The starting design is a 121-residue nanobody that sits against a largely helical face of its target, a 4'-phosphopantetheinyl transferase superfamily protein from an unclassified Mycoplasma. Nothing described here has been measured: all structures and effects are predicted.

Target sequence: MFKIGVDATNINRFINKKTSFINRVLSTQELAEYNQITDQNLKAKFLARAWAIKESIYKIDNSYIDFRNIDLVKKNNIWEFKNFCISITYVDNLVISVAISKEKNEKI

Starting nanobody: QVQLVESGGRLVQTGGSLRLSCAASGDTDNIIVMGWFRQAPGKEREFVAAIRSPFGRPYYADSVAGRFTISRDNAKNTVALQMNSLKPEDTAIYYCAALAIVGDRKSKYYWGQGTQVTVSS

The predicted pose of the binder on its target:
Amino acid sequence: MFKIGVDATNINRFINKKTSFINRVLSTQELAEYNQITDQNLKAKFLARAWAIKESIYKIDNSYIDFRNIDLVKKNNIWEFKNFCISITYVDNLVISVAISKEKNEKI
Amino acid sequence: QVQLVESGGRLVQTGGSLRLSCAASGDTDNIIVMGWFRQAPGKEREFVAAIRSPFGRPYYADSVAGRFTISRDNAKNTVALQMNSLKPEDTAIYYCAALAIVGDRKSKYYWGQGTQVTVSS
């Protein structure tokens, strides 16, 4: 059995965010990557992508309410986290994320 | 530390409307989510609505979706719960809650004292 979570957000919402906000969204590893970005538009895109993915994951599994506990890793151009399969797309200023997972607690 | 103060609970008639408010103070930059839970006599505390700080889509329990609206005023660090089309089943103590960061990979719920909502027939 699979569960699906979908989220979309506007990249412009993530321009010039406070450090306290960024620290509430990103994991330690993601912060390291984020802090190497100098272009403000790319910073906003990084945050918006992370937000959309983490919201889509949260819609599947509410135990991920603290987004800092989601460590997103890009392997072979695909974003991954634990048992979640993630696909993203961009339309103008929107980022859209779909997460699909097999339920952890499924027992026969 | 986060402190939460609710207001607005009272007696209303079935079909009526009521607006609850909750103000947060203290370490408000550490708040991840604010929202409302409720507890009816003899029942477990249940989720009502939540909204992520400083923005995010609101989330609602199925039992209140379409009737209740949660909103956030970031300048005042407040959340409000607009309750419309009230039913006797909505009678409960309504608790404001905030989930806040307290350490590395640690977060904690903070609770208000509750405000009584009573919906009469």
């Amino acid at each position: 059995m699979f569960k699906i979570g979908v989220d979309a957000t506007n990249i412009n919402r993530f321009i010039n965010k406070k450090t306290s906000f960024i620290n509430r969204v990103l994991s330690t590893q993601e912060l390291a990557e984020y802090n190497q970005i100098t272009d403000q538009n790319l910073k906003a895109k990084f945050l918006a992508r992370a937000w959309a993915i983490k919201e889509s994951i949260y819609k599947i599994d509410n135990s991920y309410i603290d987004f800092r506990n989601i460590d997103l890793v890009k392997k072979n151009n695909i974003w991954e986290f634990k048992n979640f399969c993630i696909s993203i797309t961009y339309v103008d200023n929107l980022v859209i994320s779909v997460a699909i997972s097999k339920e952890k607690n499924e027992k026969i | 530390q986060v402190q939460l103060v609710e207001s607005g609970g009272r007696l209303v008639q079935t079909g009526g409307s009521l607006r609850l408010s909750c103000a947060a103070s203290g370490d408000t930059d550490n708040i991840i989510v604010m929202g409302w839970f409720r507890q009816a006599p003899g029942k477990e505390r249940e989720f009502v609505a939540a909204i992520r700080s400083p923005f995010g889509r609101p989330y609602y329990a199925d039992s209140v979706a379409g009737r209740f609206t949660i909103s956030r005023d970031n300048a005042k660090n407040t959340v409000a719960l607009q309750m419309n089309s009230l039913k006797p089943e909505d009678t409960a103590i309504y608790y404001c809650a905030a989930l806040a960061i307290v350490g590395d990979r640690k977060s904690k719920y903070y609770w208000g004292q509750g405000t009584q909502v009573t919906v009469s027939s």

Numbering runs sequentially along each chain and follows no antibody scheme. The nanobody's CDR1 lies beside the target's Ser20 and Arg24. CDR2 meets an aromatic patch formed by the target's Phe14, Phe21 and Trp51, with Glu55 nearby, while CDR3 reaches along the target's surface from Ile65 to Asp71. Every edit is to the nanobody, and each variant is compared with its parent, the best design up to that point.

Once valine is introduced in place of Gly56 in CDR2, the predicted interaction weakens sharply. The glycine only grazes the target's Arg13 and Trp51, yet with valine the nanobody cannot be placed reliably. A branched side chain may find no room here, or the loop may need a backbone shape that glycine adopts more easily.

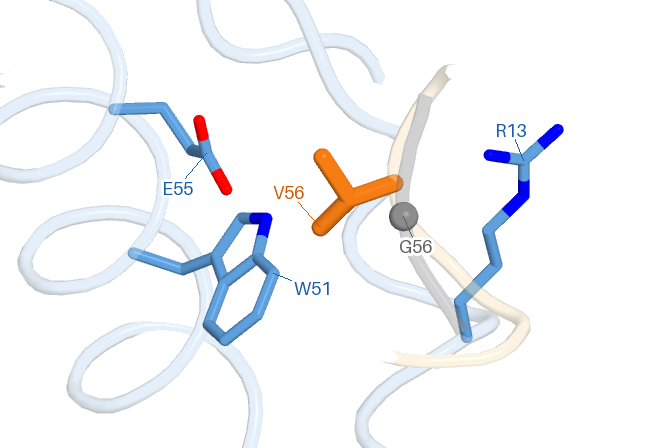
Valine in place of Gly56 near the target's Arg13, Trp51 and Glu55, with the old residue gray, the new one orange and target residues blue. Only one of the repeated predictions is pictured each time, with dashes for its possible hydrogen bonds; some don't hold up in repeat predictions, and the text doesn't count them.

Judged against the parent, the variant with tyrosine in place of Asp29 has a much looser predicted hold. This CDR1 aspartate rests against the target's Ser20 and hydrogen-bonds through its backbone to Arg24. With tyrosine no dependable binding geometry emerges, perhaps because the ring is too bulky for this edge of the interface.

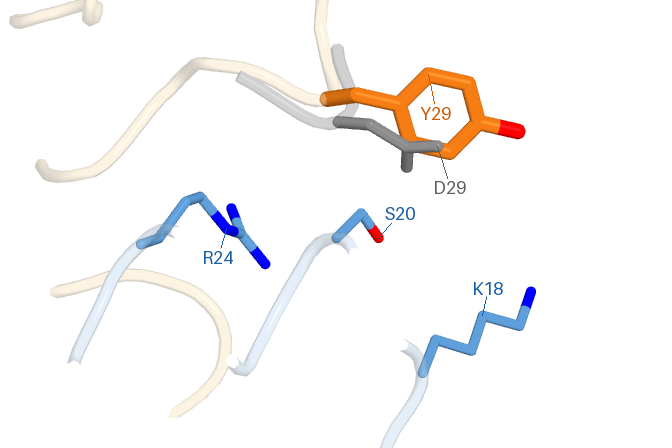
Tyrosine in place of Asp29, with the target's Lys18, Ser20 and Arg24.

Should the binder carry leucine in place of Arg105 in CDR3, its affinity is expected to fall. The arginine forms a salt bridge with the target's Asp71, whereas leucine, shorter and uncharged, merely brushes Arg68. Loss of the charge pair is the likely cost.

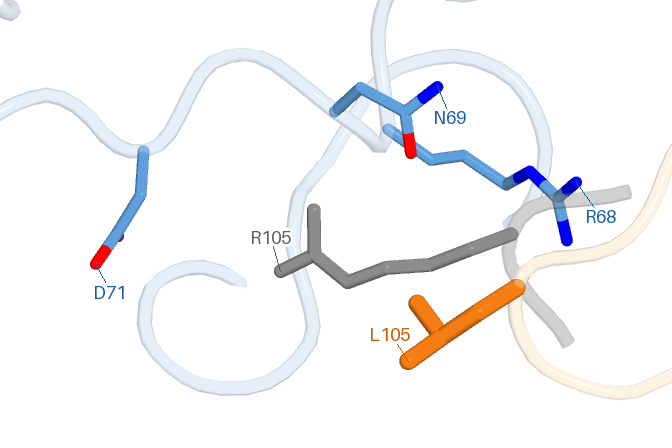
Leucine in place of Arg105, with the target's Arg68, Asn69 and Asp71.

For the binder carrying glutamate in place of Asp29 and phenylalanine in place of Tyr109, the modelled association is disfavored relative to the parent. Glutamate keeps the charge but gives up the contact with the target's Ser20 and the backbone bond to Arg24, which it now only skims. In CDR3, phenylalanine loses the tyrosine's faint touch on the target's Ile65. Either edit could be responsible.

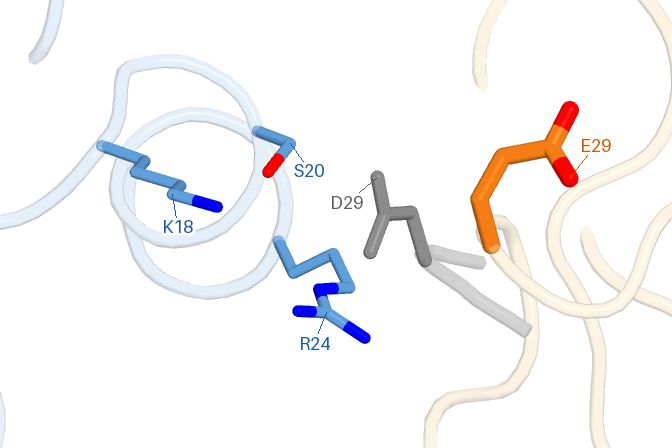
Glutamate in place of Asp29, with the target's Lys18, Ser20 and Arg24.

Once serine is introduced in place of Ile31 in CDR1, the computed interaction weakens. Both residues make the same backbone hydrogen bond to the target's Arg24, so the contacts do not explain the decline. Isoleucine may help support the loop from within.

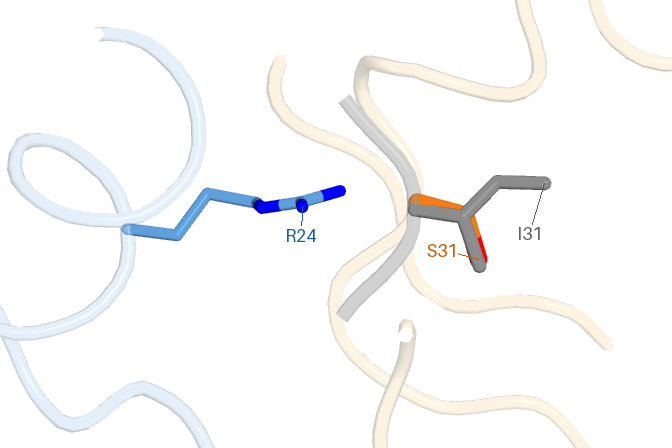
Serine in place of Ile31, beside the target's Arg24.

With valine in place of Ser53 and alanine in place of Pro54, both in CDR2, the predicted hold is much firmer than the parent's. Valine trades serine's hydrogen bond to the target's Arg24 for nonpolar contact with the same residue, whose long side chain offers a hydrocarbon surface as well as a charge. Alanine keeps proline's contact with the target's Phe21 and also reaches Trp51.

The surroundings shift too. The binder's Ile32 now meets Arg24, and its Arg57 lies against Trp51 and forms a salt bridge with the target's Glu55. Meanwhile the binder's Asp29 leaves Ser20 and its Ile101 leaves Arg24. CDR2 appears to seat more snugly, though neither edit can be credited alone. Both are carried forward in the new parent.

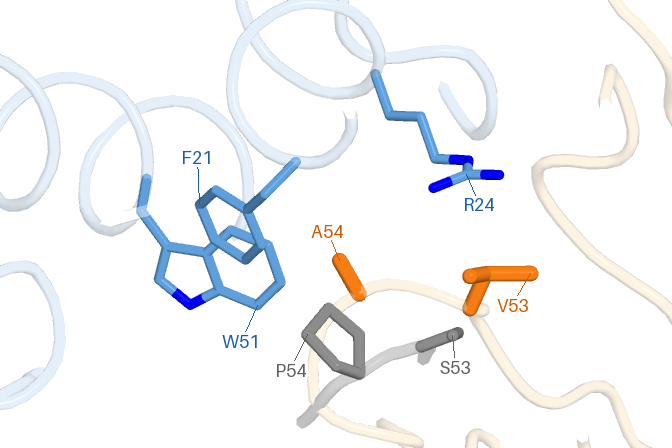
Valine in place of Ser53 and alanine in place of Pro54, with the target's Phe21, Arg24 and Trp51.

Should the binder carry arginine in place of Asn30 in CDR1, its predicted affinity holds about steady. Neither side chain makes lasting contact with the target, so the added charge seems to have no partner. The parent keeps its asparagine.

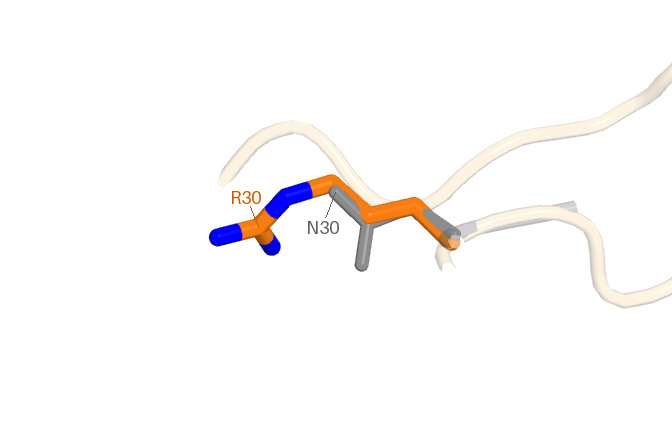
Arginine in place of Asn30, with no target residue close enough to be drawn.

For the binder carrying valine in place of Ile32 and serine in place of Arg52, the predicted association is strongly disfavored. In the parent, the CDR1 isoleucine touches the target's Arg24 and Asp66. The CDR2 arginine lies against the target's Trp51, Ile65 and Phe67 and hydrogen-bonds to the backbone of Ile65. The variant finds no reliable position. Both edits shorten a side chain and may leave gaps, but their effects cannot be separated.

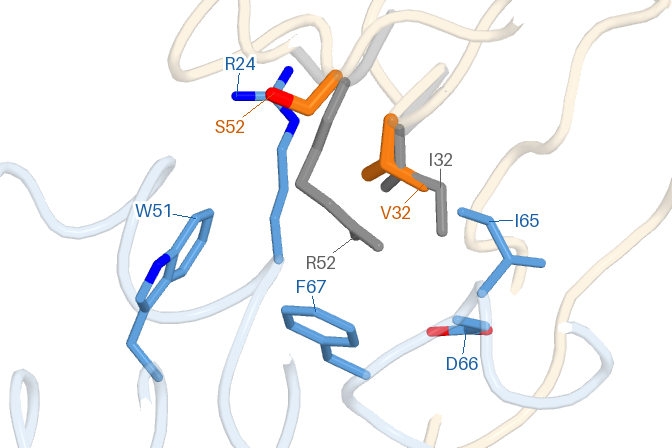
Serine in place of Arg52 and valine in place of Ile32, laid onto the parent's pose, with the target's Arg24, Trp51, Ile65, Asp66 and Phe67.

Once glutamate is introduced in place of Ser107 in CDR3, the modelled interaction weakens greatly. In the parent, the serine hydroxyl hydrogen-bonds to the target's Asp66; the variant cannot be placed with confidence. Glutamate would bring both extra length and a negative charge to a site beside a carboxylate, a plausible source of crowding and repulsion.

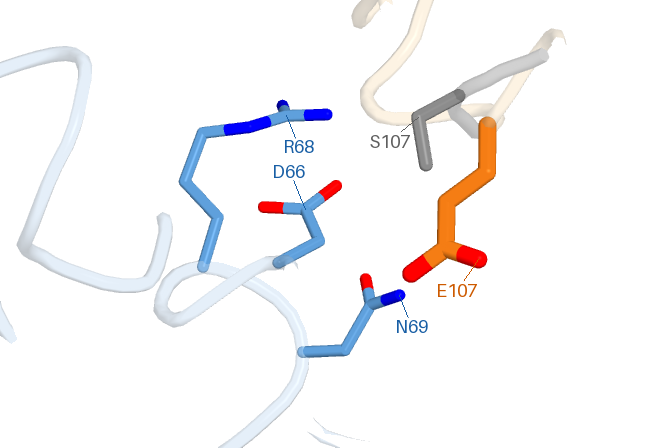
Glutamate in place of Ser107, laid onto the parent's pose, with the target's Asp66, Arg68 and Asn69.

Judged against the parent, the variant with leucine in place of Arg52 and tryptophan in place of Phe55 has a far looser computed hold. The CDR2 phenylalanine nestles among the target's Arg13, Phe14, Lys17, Phe21 and Trp51, where a larger ring may not fit. Leucine cannot reproduce arginine's hydrogen bond to the target's Ile65. No settled arrangement is found, and either edit might account for that.

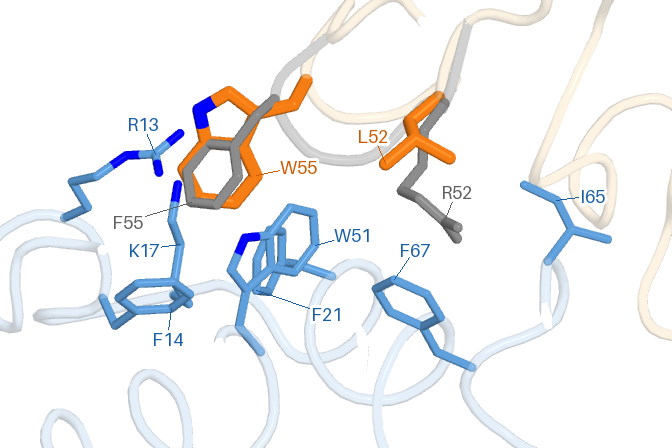
Tryptophan in place of Phe55 and leucine in place of Arg52, laid onto the parent's pose, with target residues including Phe14, Phe21, Trp51, Ile65 and Phe67.

Should the binder carry alanine in place of Asp29, its affinity is expected to stay about the same. The hydrogen bond to the target's Arg24 comes from the backbone and survives. In this parent the carboxylate seems dispensable, which suggests that size matters more here than negative charge. The edit is not carried forward.

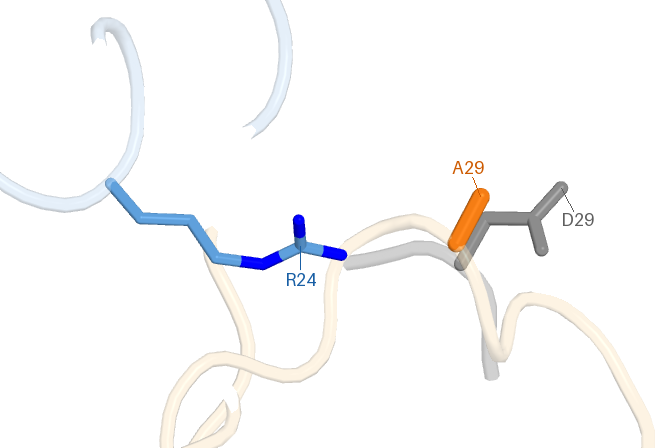
Alanine in place of Asp29, beside the target's Arg24.

For the binder carrying tyrosine in place of both Phe55 and Ser107, the predicted association is heavily disfavored, with no trustworthy placement. The first edit would push a hydroxyl into the target's aromatic pocket around Phe14, Phe21 and Trp51. The second would put a large ring where a small serine bonds to the target's Asp66. Crowding is plausible at either site.

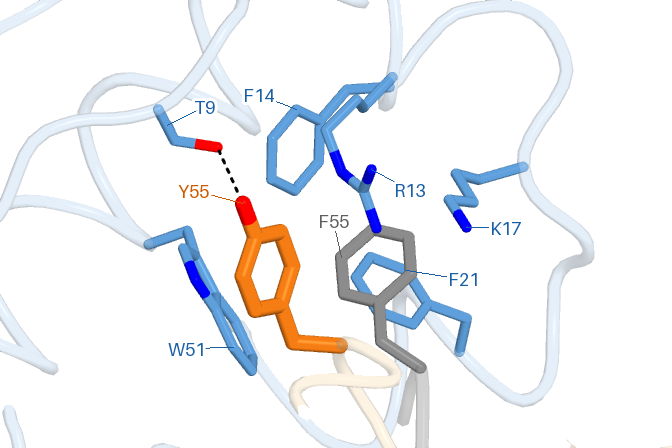
Tyrosine in place of Phe55, with the target's Thr9, Arg13, Phe14, Lys17, Phe21 and Trp51.

Once leucine is introduced in place of Ile32, the predicted interaction strengthens. Leucine touches the target's Arg24 and Asp66 just as isoleucine does, and elsewhere the binder's Tyr59 loses a contact with the target's Ile65, so the contacts offer no clear reason for the gain. Branching farther from the backbone may simply fit the space better. This variant becomes the parent.

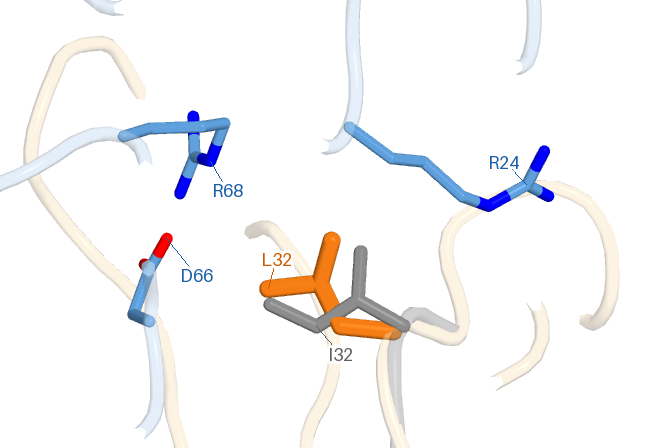
Leucine in place of Ile32, with the target's Arg24, Asp66 and Arg68.

With leucine in place of Phe55, the modelled hold is neither firmer nor looser than the parent's. Leucine no longer reaches the target's Arg13 and Lys17 but still meets Phe14, Phe21 and Trp51. Nonpolar contact with these rings therefore appears to be what counts, and the binder need not supply a ring of its own. Phenylalanine stays in the parent.

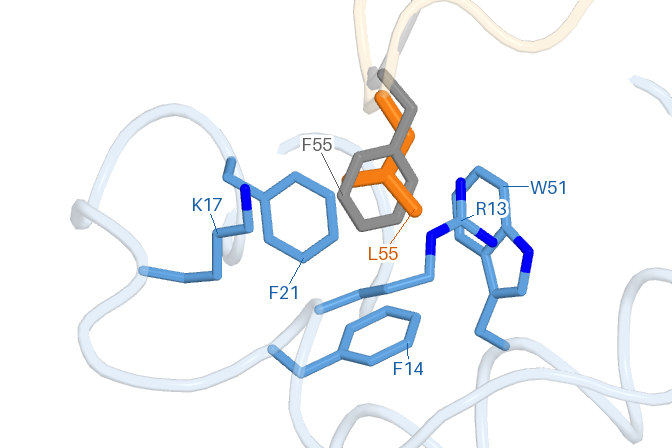
Leucine in place of Phe55, with the target's Arg13, Phe14, Lys17, Phe21 and Trp51.

Should the binder carry methionine in place of Arg52, its predicted affinity falls steeply, and no dependable pose remains. Methionine is long and flexible enough to suit the target's Trp51, Ile65 and Phe67, but lacks the guanidinium group that bonds to the Ile65 backbone. As this edit stands alone, it points to a need for arginine's charged, hydrogen-bonding tip, in keeping with the variants that carry serine or leucine here.

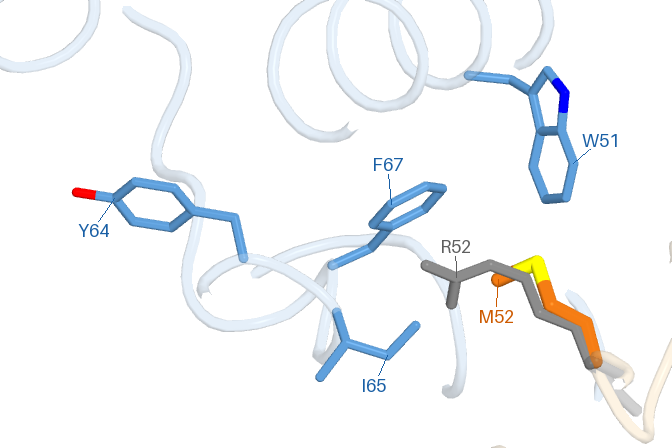
Methionine in place of Arg52, laid onto the parent's pose, with the target's Trp51, Tyr64, Ile65 and Phe67.

For the binder carrying glycine in place of Asp104 in CDR3, the computed association is on par with the parent's. The aspartate's hydrogen bond to the target's Thr28 disappears, and the loop rearranges around the target's Arg68. The backbones of the binder's Gly104 and Arg105 now bond to it, that of Lys106 lets go, and Leu32 moves into contact. Gains and losses apparently cancel, and the parent is retained.

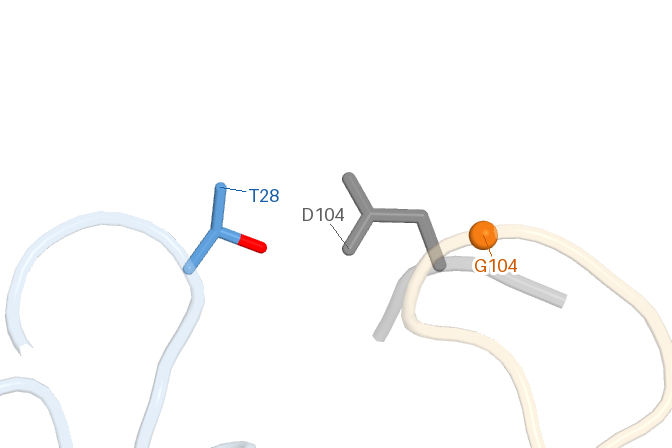
Glycine in place of Asp104, near the target's Thr28.

Once asparagine is introduced in place of Leu32 and leucine in place of Gly103, the predicted interaction weakens markedly. Asparagine still touches the target's Arg24 and now hydrogen-bonds to Asp66, but in CDR3 the leucine loses glycine's backbone bond to Arg68. The binder's Leu99, Asp104 and Lys106 also release the target's Ile65, Thr28 and Arg68, respectively, while its Tyr59 gains contact with Ile65 and its Arg105 bonds to Thr28. The pattern suggests a displaced CDR3, although neither edit is isolated as the cause.

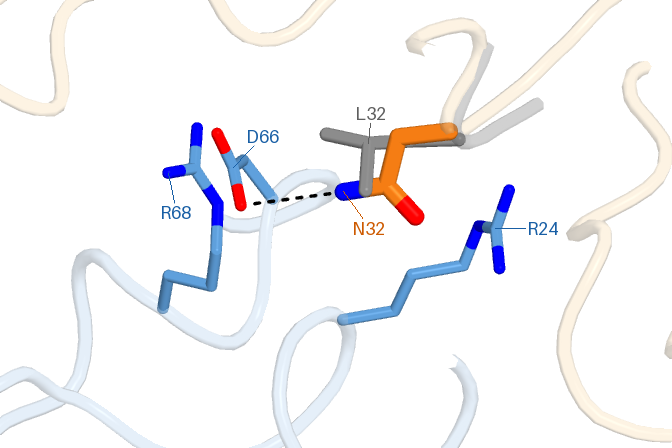
Asparagine in place of Leu32, with the target's Arg24, Asp66 and Arg68.

Judged against the parent, the variant with glycine in place of Ile101 in CDR3 has much the same predicted hold. Isoleucine rests against the target's Arg68, which glycine hardly reaches. The binder's Leu32 picks up contact with that arginine and may compensate. The edit is not kept.

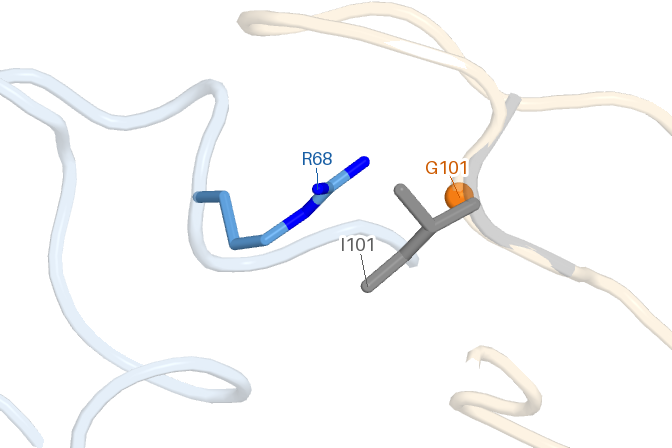
Glycine in place of Ile101, beside the target's Arg68.

Should the binder carry lysine in place of Asp29 and phenylalanine in place of Tyr59, its affinity is expected to drop sharply. Lysine preserves the backbone bond to the target's Arg24 but brings a long, positive side chain near it. In CDR2, phenylalanine still lies against the target's Tyr58 but, lacking a hydroxyl, loses the hydrogen bond and contact with Glu55. The binder's Arg52 also loses side-chain packing with the target's Ile65, as does its Arg57 with Trp51. The missing hydroxyl may unsettle CDR2, but lysine could share the blame.

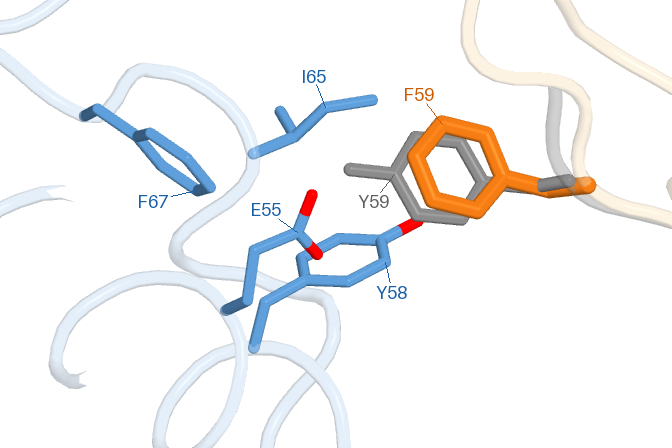
Phenylalanine in place of Tyr59, with the target's Glu55, Tyr58, Ile65 and Phe67.

The best design overall carries leucine in place of Ile32, valine in place of Ser53 and alanine in place of Pro54. Its interface is modelled with confidence, and it is predicted to bind far more strongly than the starting nanobody.

Final nanobody: QVQLVESGGRLVQTGGSLRLSCAASGDTDNILVMGWFRQAPGKEREFVAAIRVAFGRPYYADSVAGRFTISRDNAKNTVALQMNSLKPEDTAIYYCAALAIVGDRKSKYYWGQGTQVTVSS

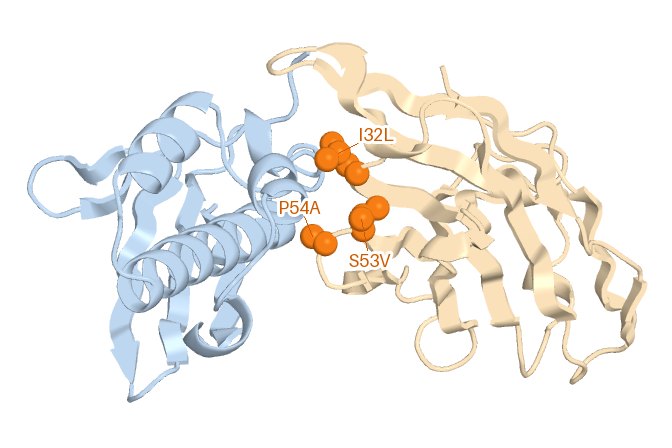
The whole final complex, with the target pale blue, the binder pale orange and the side chains that differ from the start as orange spheres.

Against this target, the predictions favor an interface centered on CDR2. They call for arginine at binder position 52 to bond to the target's Ile65 backbone, the small nonpolar pair of valine and alanine at 53 and 54, phenylalanine or leucine at 55 for the aromatic pocket, and glycine at 56. The binder's Arg57 and Tyr59 supply polar partners for the target's Glu55, though neither is tested alone.

On the binder's flanking loops, the predictions favor a compact residue at 29, isoleucine over serine at 31, and leucine at 32 against the target's Arg24 and Asp66. In CDR3 they favor arginine at 105 for the target's Asp71, serine at 107 for Asp66, and a backbone that stays bonded to Arg68. Binder positions 30, 101 and 104 each tolerate the one replacement tried.

The edits to avoid are those that remove the arginine at 52 or 105, add bulk at 29 or 56, or put an acid at 107. Larger rings at 55 or 107 and a side chain at 103 are also suspect, although they appear only alongside other edits.